Student: The target is a cell division ZapA family protein from Pseudomonadota.

Target sequence: MANVTLTIGTRPFTVACRDGEEARLQQLGRMLDERWPGALRAAGNVPGERAMLFVALMLADALDEIQHRPPEGAAVSEPALARIADRLEALANALERDPVAG

Starting antibody Fv, numbered sequentially along each chain: VH: EVQLVESGGGLVQPGGSLKLSCAASGFNFGNGAMNWVRQAPGKGLEWVARINTKAKNYDTYYADSVKDRFTISRDDSKNTAYLQMNNLKTEDTAVYYCARERTFILGYVDYWGQGTLVTVSS VL: QTVVTQEPSLTVSPGGTVTLTCGSSTGADLSDYDVNWVQQKPGQAPRGLIGSTDLRISGTPARFSGSLLGGKAALTLSGVQPEDEAEYYCLLLGSSYAVFGGGTKLTVL

The predicted pose of the binder on its target:
């Protein structure tokens, strides 16, 4: 087991991983970090759990866009991803209606 | 494969009308706003109109230069956006592009069509 | 209403670094906008490069990066390639409008 430190914005997070997976985990961390400035703005420039939720939503949206094609009997994963994206979009809309939610 | 295909362009006299179509495929049409953007010969890009998603009540917005003459609409069941252009003027001569805008959390414009030429000339 | 200002033209050598800027005529701080960068090569349709000020759109090469610089939006190309010769537009996305800058013609010599 190894520990990898991911920096998202300015904050470090230590994550345990299997030996040999460090480079892959660092790459995934960079994908999160790339989205942090936009997520922070969406959260009203308040760092914290809500800003990280927006990072997760941006990644879920990106995944949905990559895998969302109009399938003819496609794998179950694509319809499941569409449902997840729809629920995340509904959550984001609910957060916009609630001033505390951002 | 993601595609946006514009059609309906052509030659029209001043004061005339045209209706442009933008057919979408390869992505979820209903989760993004649609925009029309035009480019006059030798000029830069000019935003023309936006129509939001169903979740945003299909709200529409227009550049001042086309307000009250152009109407943007969409039919999500046909994956198609439209631009009704009335009382056309010579300065409306341009290539018209449609473009997809995501407005989920932050705004970005990613998919573009190849354009359809509208020429307004007497 | 809002006029968006970009450098009319810039020149860079292959492998060089260049920064294109995008500012508002009102002096508004662009950190409050979703700024997009759009590439258009001669005779071609526009192509989205950067959205949400600093997020690369799928398929955008890593040498393109977006940022804020002193209240303006910036597009930085590092390690410029000959195929990057194009016109680059910034696009300000507001809730009720959108507006393009005048475009920057990038020449790679």
């Amino acid at each position: 087991m190894a520990n990898v430190t991911l920096t998202i914005g300015t904050r470090p997070f230590t994550v345990a991983c299997r030996d040999g997976e460090e480079a892959r985990l660092q790459q995934l961390g960079r994908m999160l970090d790339e989205r942090w400035p936009g997520a922070l703005r969406a959260a009203g420039n308040v760092p914290g759990e809500r800003a990280m939720l927006f990072v997760a939503l941006m990644l879920a949206d990106a995944l949905d866009e990559i895998q969302h094609r109009p399938p003819e009997g496609a794998a179950v994963s694509e319809p499941a991803l569409a449902r997840i994206a729809d629920r995340l979009e509904a959550l984001a809309n609910a957060l916009e209606r609630d001033p505390v939610a951002g | 494969e993601v595609q946006l295909v514009e059609s309906g362009g052509g030659l029209v006299q001043p004061g005339g009308s045209l209706k442009l179509s933008c057919a979408a495929s390869g992505f979820n049409f209903g989760n993004g706003a649609m925009n029309w953007v035009r480019q006059a010969p030798g000029k830069g890009l000019e935003w023309v109109a936006r129509i939001n998603t169903k979740a945003k009540n299909y709200d529409t917005y227009y550049a001042d230069s086309v307000k009250d003459r152009f109407t943007i609409s969409r039919d999500d069941s046909k994956n198609t956006a439209y631009l009704q252009m009335n009382n056309l003027k010579t300065e409306d001569t341009a290539v018209y592009y449609c473009a997809r805008e995501r407005t989920f959390i932050l705004g970005y414009v990613d998919y573009w069509g190849q354009g359809t030429l509208v020429t307004v000339s007497s | 209403q809002t006029v968006v200002t970009q450098e009319p033209s810039l020149t860079v050598s292959p492998g060089g670094t260049v920064t294109l800027t995008c500012g508002s005529s009102t002096g508004a701080d662009l950190s409050d906008y979703d700024v997009n960068w759009v590439q258009q090569k001669p005779g071609q349709a526009p192509r989205g490069l950067i959205g949400s000020t600093d997020l690369r759109i799928s398929g955008t090469p890593a040498r393109f990066s977006g940022s804020l610089l002193g209240g303006k939006a910036a597009l930085t190309l590092s390690g410029v390639q000959p195929e990057d010769e194009a016109e680059y537009y910034c696009l300000l996305l507001g809730s009720s409008y959108a507006v393009f800058g005048g475009g920057t013609k990038l020449t790679v010599l």

Tutor: All the structures and binding effects here come from computation, not measurement.

Student: What does heavy-chain F27I/R100K with light-chain D54S/R56K do? Heavy-chain F27 grazes target E65 and R100 forms a salt bridge with it. Light-chain D54 meets target P37 and R41, while R56 pairs with target E34.

Tutor: The mutant is computed to be about neutral, so the starting design remains the incumbent. The pose shifts and heavy-chain K100 loses the bridge. Light-chain K56 keeps its own, S54 hydrogen-bonds to the target E34 backbone, and light-chain D34 takes over the pairing with target R41. Gains may offset losses.

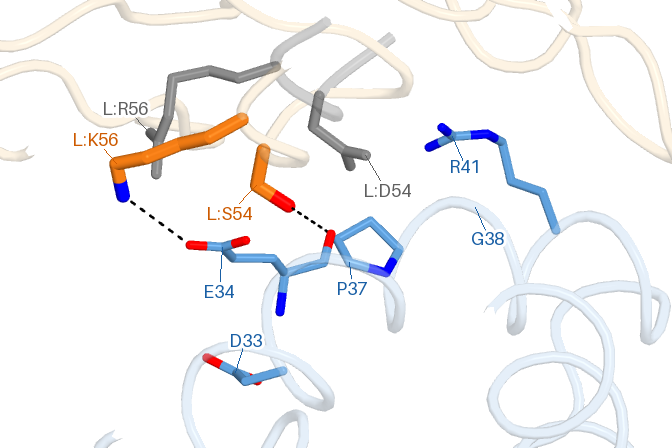
Light-chain D54S/R56K near target E34, P37 and R41, with old side chains gray, new ones orange and target residues blue. Only one of the repeated predictions is pictured each time, with dashes for its possible hydrogen bonds; the text goes by what most predictions agree on, which may be fewer bonds.

Student: And light-chain S52D/D54F? S52 makes a backbone hydrogen bond to target R41, and D54 bridges to that arginine while resting on target P37.

Tutor: This pair is computed to be favorable and becomes the incumbent. Light-chain F54 lies against target P37 and G38, a patch that plausibly suits a flat, nonpolar ring. D52 only brushes target R41, but light-chain S31 and Y33 gain backbone hydrogen bonds to it, and heavy-chain Y111 bonds to target R69.

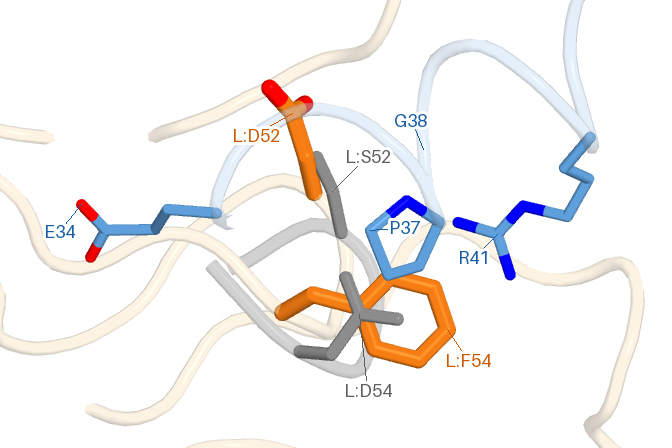
Light-chain S52D/D54F beside target P37, G38 and R41.

Student: Heavy-chain R102 pairs with target D61, and light-chain L55 rests on target E34 and R35. What about R102H with L55K?

Tutor: That is computed to be strongly unfavorable, and no reliable pose emerges. Histidine, shorter and mostly uncharged, may fail to pair with D61, while lysine may repel R35.

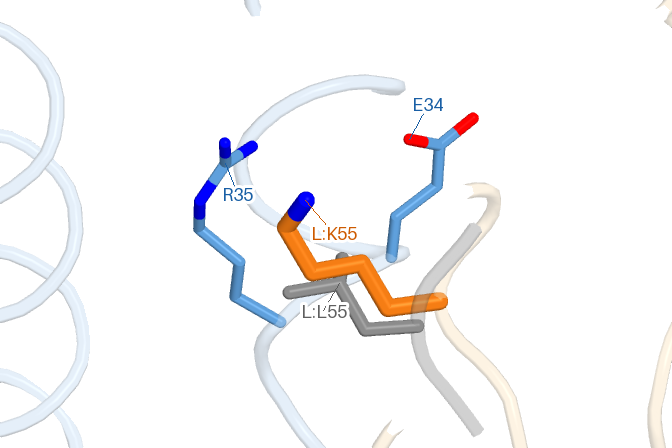
Light-chain L55K with target E34 and R35.

Student: How does heavy-chain M34I/L106N fare? M34 has no lasting target contact, while L106 sits against target G38 and M58.

Tutor: It is computed to be favorable, and both substitutions carry forward. Heavy-chain I34 stays out of contact, N106 just skims target M58, and light-chain D52 gains a backbone hydrogen bond to target R41. These contacts do not readily explain the gain.

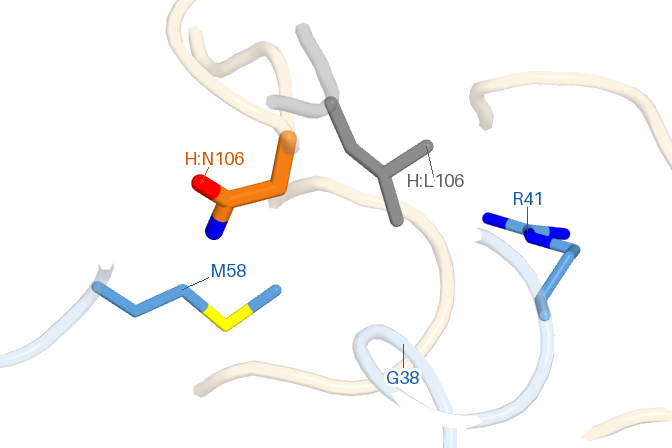
Heavy-chain L106N near target G38, R41 and M58.

Student: What about heavy-chain G26S/F27Y/G107D? G26 lightly touches target R69 and P70, F27 grazes target E65 and P70, and G107 has no stable partner.

Tutor: Computed to be favorable, this mutant takes over as incumbent. In a shifted pose, heavy-chain Y27 hydrogen-bonds to target D64 and lies against E65 and H68. Heavy-chain N28 also bonds to E65, while S26 and D107 make no lasting contact. Light-chain R56 moves against target R30 despite their like charges, and the light-chain backbone bonds to target R41 disappear. Tyrosine's hydroxyl may anchor the ring on this acidic stretch, though that substitution is not isolated.

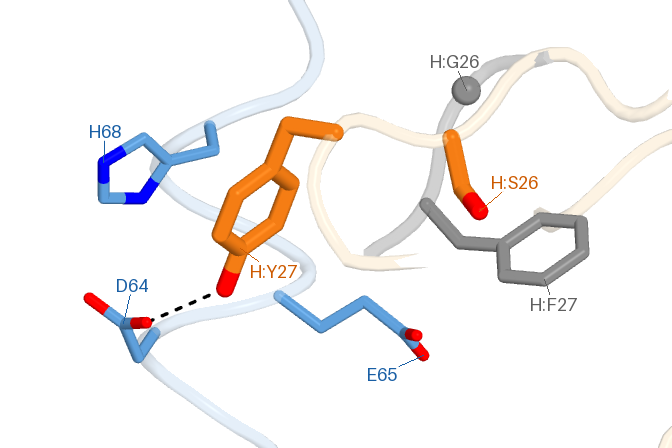
Heavy-chain G26S/F27Y by target D64, E65 and H68, with the old binder laid onto the new pose.

Student: Suppose heavy-chain I105W/N106L joins light-chain R56T. I105 touches target F54 and M58, N106 touches M58, and R56 lies along target R30 while holding E34 through a salt bridge and a backbone hydrogen bond.

Tutor: The combination is computed to be highly unfavorable, with no trustworthy pose. Leucine occupied position 106 in earlier designs, so likelier causes are tryptophan crowding the hydrophobic patch or threonine giving up the salt bridge.

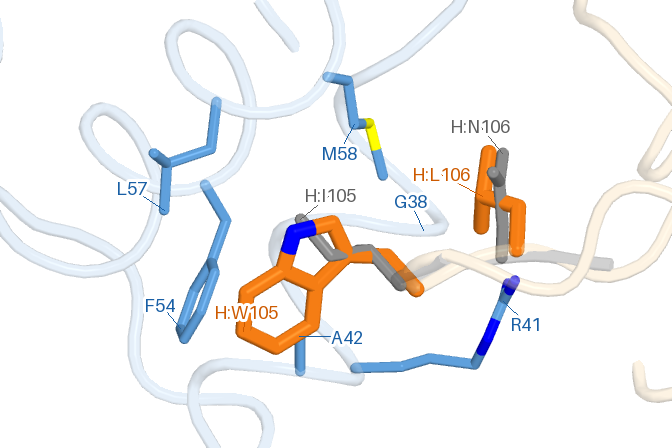
Heavy-chain I105W/N106L laid onto the earlier design's pose, near target F54, L57 and M58.

Student: And heavy-chain Y27F/N106P? Y27 engages target D64, E65 and H68, and N106 leans on target M58.

Tutor: Together they are computed to be strongly unfavorable. The pose moves, and heavy-chain F27 settles on target H68, R69 and P70 without the D64 bond. Heavy-chain P106 still meets target M58, and I105 adds target A42. The missing hydroxyl may be responsible, or proline may constrain the loop.

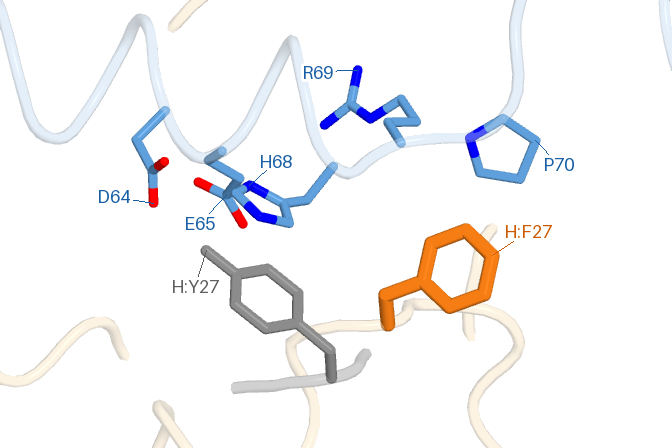
Heavy-chain Y27F among target D64, E65, H68, R69 and P70.

Student: Heavy-chain I105 nestles against target F54 and M58, and the light-chain F54 covers target P37. What happens with heavy-chain I105F and light-chain F54E?

Tutor: The effect is computed to be very unfavorable, and the binder cannot be placed with confidence. A ring may fit poorly where isoleucine sat, and glutamate would put a charge against nonpolar proline.

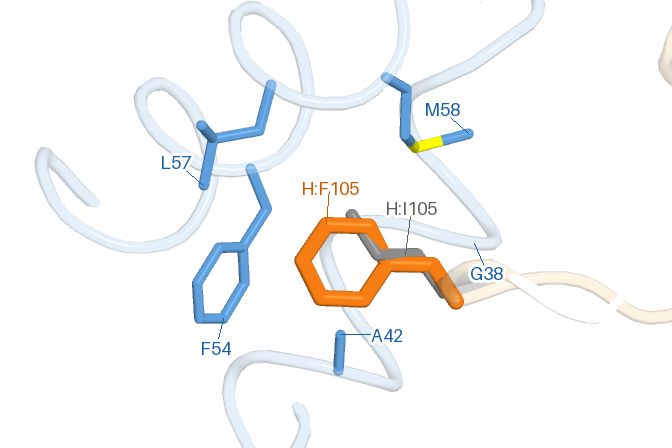
Heavy-chain I105F facing target F54, L57 and M58.

Student: What of heavy-chain G32A/R102K with light-chain D32G/L55Q? Neither residue 32 steadily touches the target. R102 bridges to target D61 and E65, and L55 contacts target R35.

Tutor: This set is computed to be favorable and gives the new incumbent. Heavy-chain K102 pairs with target D61 alone, light-chain Q55 spans target E34 and R35, and both residues 32 remain out of contact. Lysine preserves the charge, and polar glutamine may suit that charged surface better than leucine, but the credit cannot be divided.

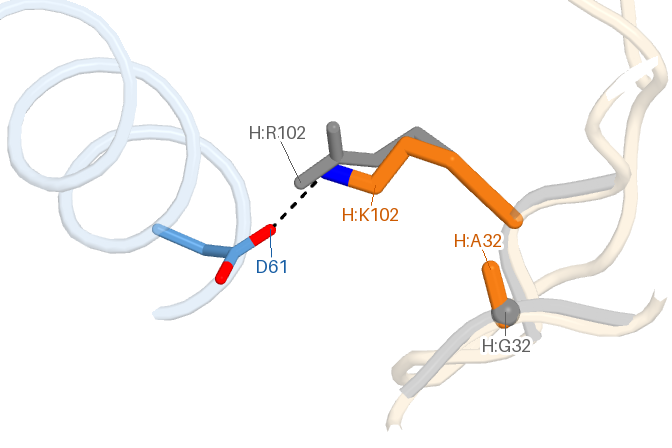
Heavy-chain G32A/R102K and target D61, with the old binder laid onto the new pose.

Student: Heavy-chain R100 pairs with target E65, and I105 now contacts target F54, L57 and M58. How does R100Y/I105L compare?

Tutor: It is computed to be unfavorable. As the pose shifts, heavy-chain Y100 finds no partner and L105 loses target L57. Heavy-chain K102 picks up target E65, but N28 lets go of it. Both the disturbed polar network and the looser packing could contribute.

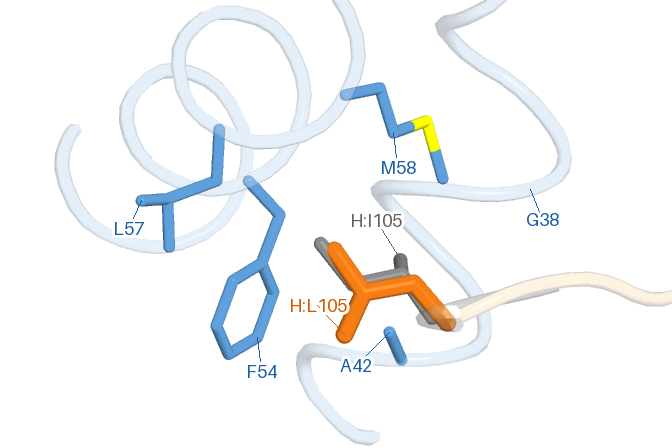
Heavy-chain I105L beside target F54, L57 and M58.

Student: And heavy-chain R100W with light-chain R56Y? Those arginines form salt bridges with target E65 and E34, respectively.

Tutor: That mutant is computed to be strongly unfavorable and yields no dependable structure. Neither aromatic residue supplies a positive charge, so both bridges are presumably lost.

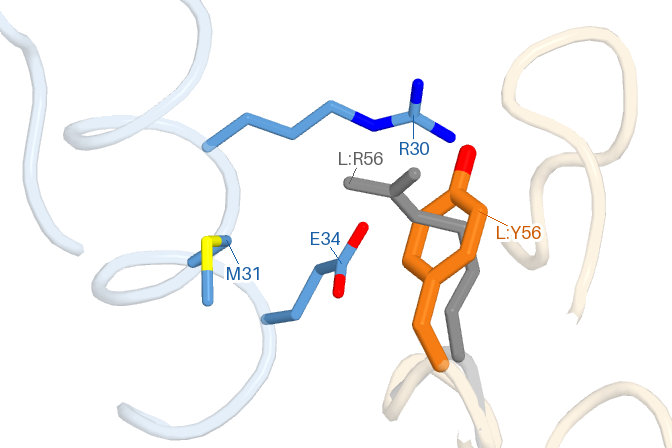
Light-chain R56Y laid onto the earlier design's pose, near target R30, M31 and E34.

Student: Consider heavy-chain Y27R/F104I with light-chain F54Y/R56K. On the target, Y27 bonds to D64, F104 rests on L57 and D61, light-chain F54 covers P37, and R56 holds E34.

Tutor: These are computed to be highly unfavorable as a group, leaving the pose uncertain. R56K appeared in a neutral mutant, so losing the heavy-chain rings is a more plausible cause, though no contacts are available to confirm it.

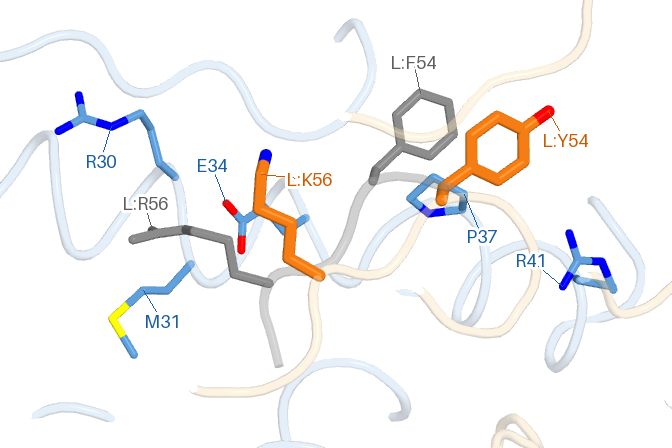
Light-chain F54Y/R56K near target R30, E34, P37 and R41.

Student: What about heavy-chain R100H/F104M/I105L with light-chain D52Y? R100 pairs with target E65 and D52 with target R41, while F104 and I105 cover the patch around target L57.

Tutor: The result is computed to be very unfavorable. In the altered pose, heavy-chain H100 and M104 have no steady contacts, and N28 and N106 lose theirs, although L105 retains target F54, L57 and M58. Light-chain Y52 lies on target G38 and R41. New backbone hydrogen bonds to target E65 and R41 apparently cannot replace the salt bridges and ring packing.

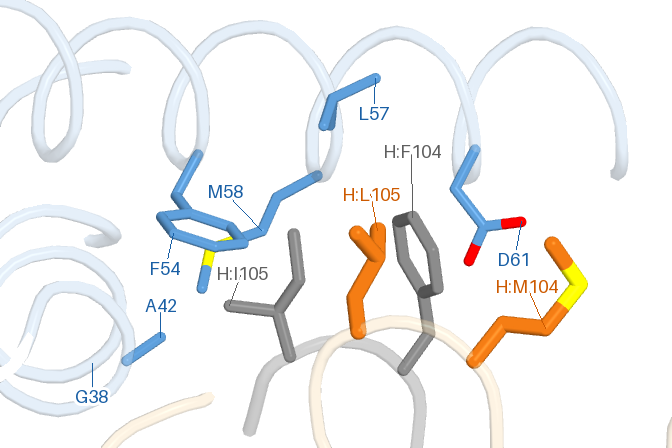
Heavy-chain F104M/I105L with target F54, L57, M58 and D61.

Student: How about heavy-chain Y27F/R100Y with light-chain R56K? The old residues hold target D64, E65 and E34, in that order.

Tutor: This is computed to be strongly unfavorable. The binder shifts, heavy-chain F27 keeps only target H68, and Y100 and N28 miss target E65, though K102 reaches it. Light-chain K56 still bridges to target E34, but framework residues A62 and F64 lose their backbone hydrogen bonds to target R30. Polar losses on both chains probably add up.

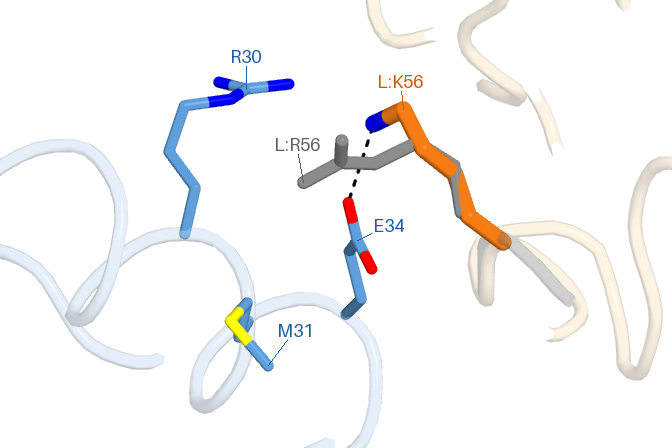
Light-chain R56K alongside target R30, M31 and E34.

Student: Heavy-chain I105 sits on target F54, L57 and M58. Light-chain Q55 touches target E34 and R35, and R56 pairs with E34. What do I105V and Q55K/R56E do?

Tutor: They are computed to be highly unfavorable, with no credible pose. Glutamate would face the acidic E34 and lysine the basic R35, so repulsion is plausible. Valine may also underfill the hydrophobic patch.

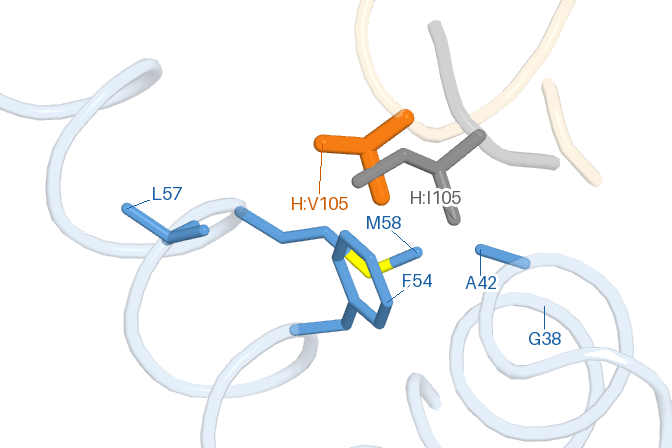
Heavy-chain I105V near target F54, L57 and M58.

Student: And heavy-chain Y27R/N106D, where Y27 engages target D64, E65 and H68, and N106 meets target M58?

Tutor: The pair is computed to be very unfavorable. Despite the nearby acids, heavy-chain R27 only grazes target H68, and N28 loses target E65. Heavy-chain D106 stays on target M58. Positive charge seems no substitute for tyrosine's shape and hydroxyl, and an acid beside methionine may also be costly.

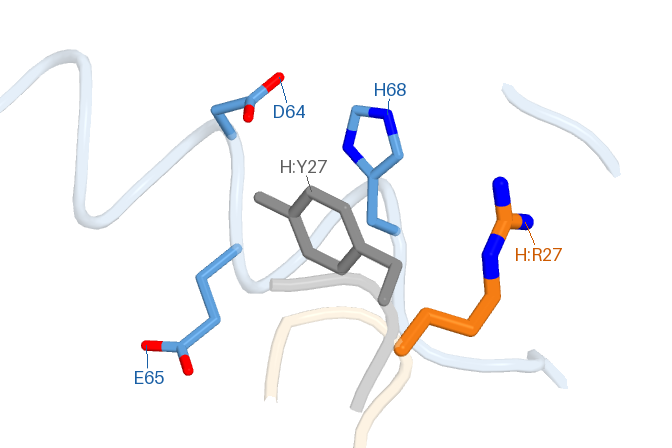
Heavy-chain Y27R by target D64, E65 and H68.

Student: What about heavy-chain Y27F with light-chain Q55I? Y27 hydrogen-bonds to target D64, and Q55 lies across target E34 and R35.

Tutor: It is computed to be strongly unfavorable. The pose changes, leaving heavy-chain F27 in faint contact with target E65 and N28 without its bond. Light-chain I55 retains glutamine's partners, which points toward the lost hydroxyl without isolating it.

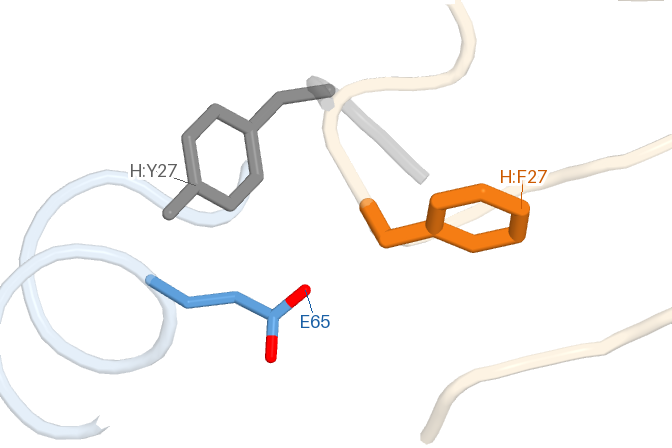
Heavy-chain Y27F and target E65, with the old binder laid onto the new pose.

Student: How does light-chain Q55H/R56W do? Q55 contacts target E34 and R35, while R56 runs along target R30 and bridges to E34.

Tutor: This mutant is computed to be highly unfavorable. Light-chain H55 hardly reaches its partners. W56 keeps its packing and backbone bond with target E34 but forms no salt bridge, and the framework bonds to target R30 vanish. Bulk apparently cannot stand in for charge here.

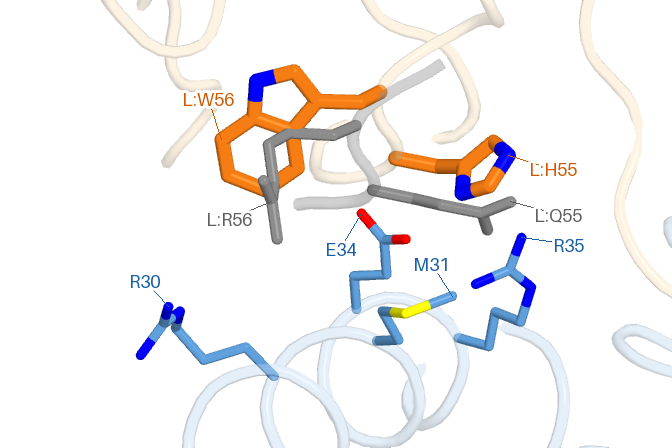
Light-chain Q55H/R56W near target R30, E34 and R35.

Student: Which design is best overall?

Tutor: The incumbent, carrying heavy-chain G26S/F27Y/G32A/M34I/R102K/L106N/G107D and light-chain D32G/S52D/D54F/L55Q. It is computed to be far more favorable than the start, with a confidently predicted interface.

Its sequence: VH: EVQLVESGGGLVQPGGSLKLSCAASSYNFGNAAINWVRQAPGKGLEWVARINTKAKNYDTYYADSVKDRFTISRDDSKNTAYLQMNNLKTEDTAVYYCAREKTFINDYVDYWGQGTLVTVSS VL: QTVVTQEPSLTVSPGGTVTLTCGSSTGADLSGYDVNWVQQKPGQAPRGLIGDTFQRISGTPARFSGSLLGGKAALTLSGVQPEDEAEYYCLLLGSSYAVFGGGTKLTVL

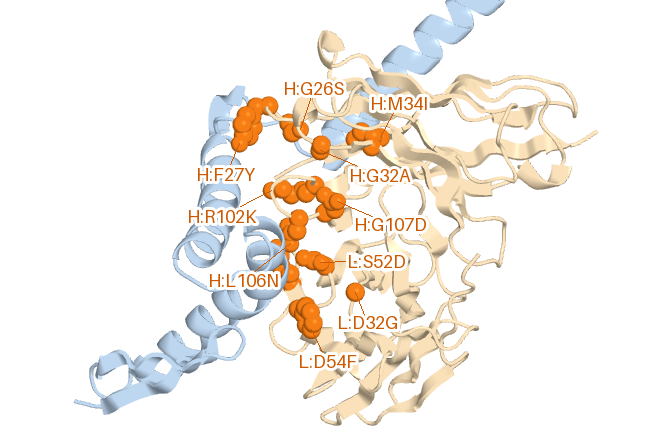
The whole final complex, with the target pale blue, the binder pale orange and side chains that differ from the start as orange spheres.

Student: So what does this target want from a binder?

Tutor: The predictions favor a hydrophobic center flanked by charge pairs. Heavy-chain F104 and I105 together cover target F54, L57 and M58. Positive side chains at heavy-chain 100 and 102 and light-chain 56 meet target E65, D61 and E34, while light-chain D52 pairs with target R41. They also favor tyrosine at heavy-chain 27 for target D64, supported by heavy-chain N28 on target E65, and a light-chain 54 ring over target P37. Neutral amides fit at heavy-chain 106 and light-chain 55.

They argue against replacing that tyrosine, reshaping heavy-chain I105, or removing those positive charges. Lysine is tolerated at each of the basic positions in at least one combination. Since every mutant changes several residues, these preferences for individual positions remain inferences.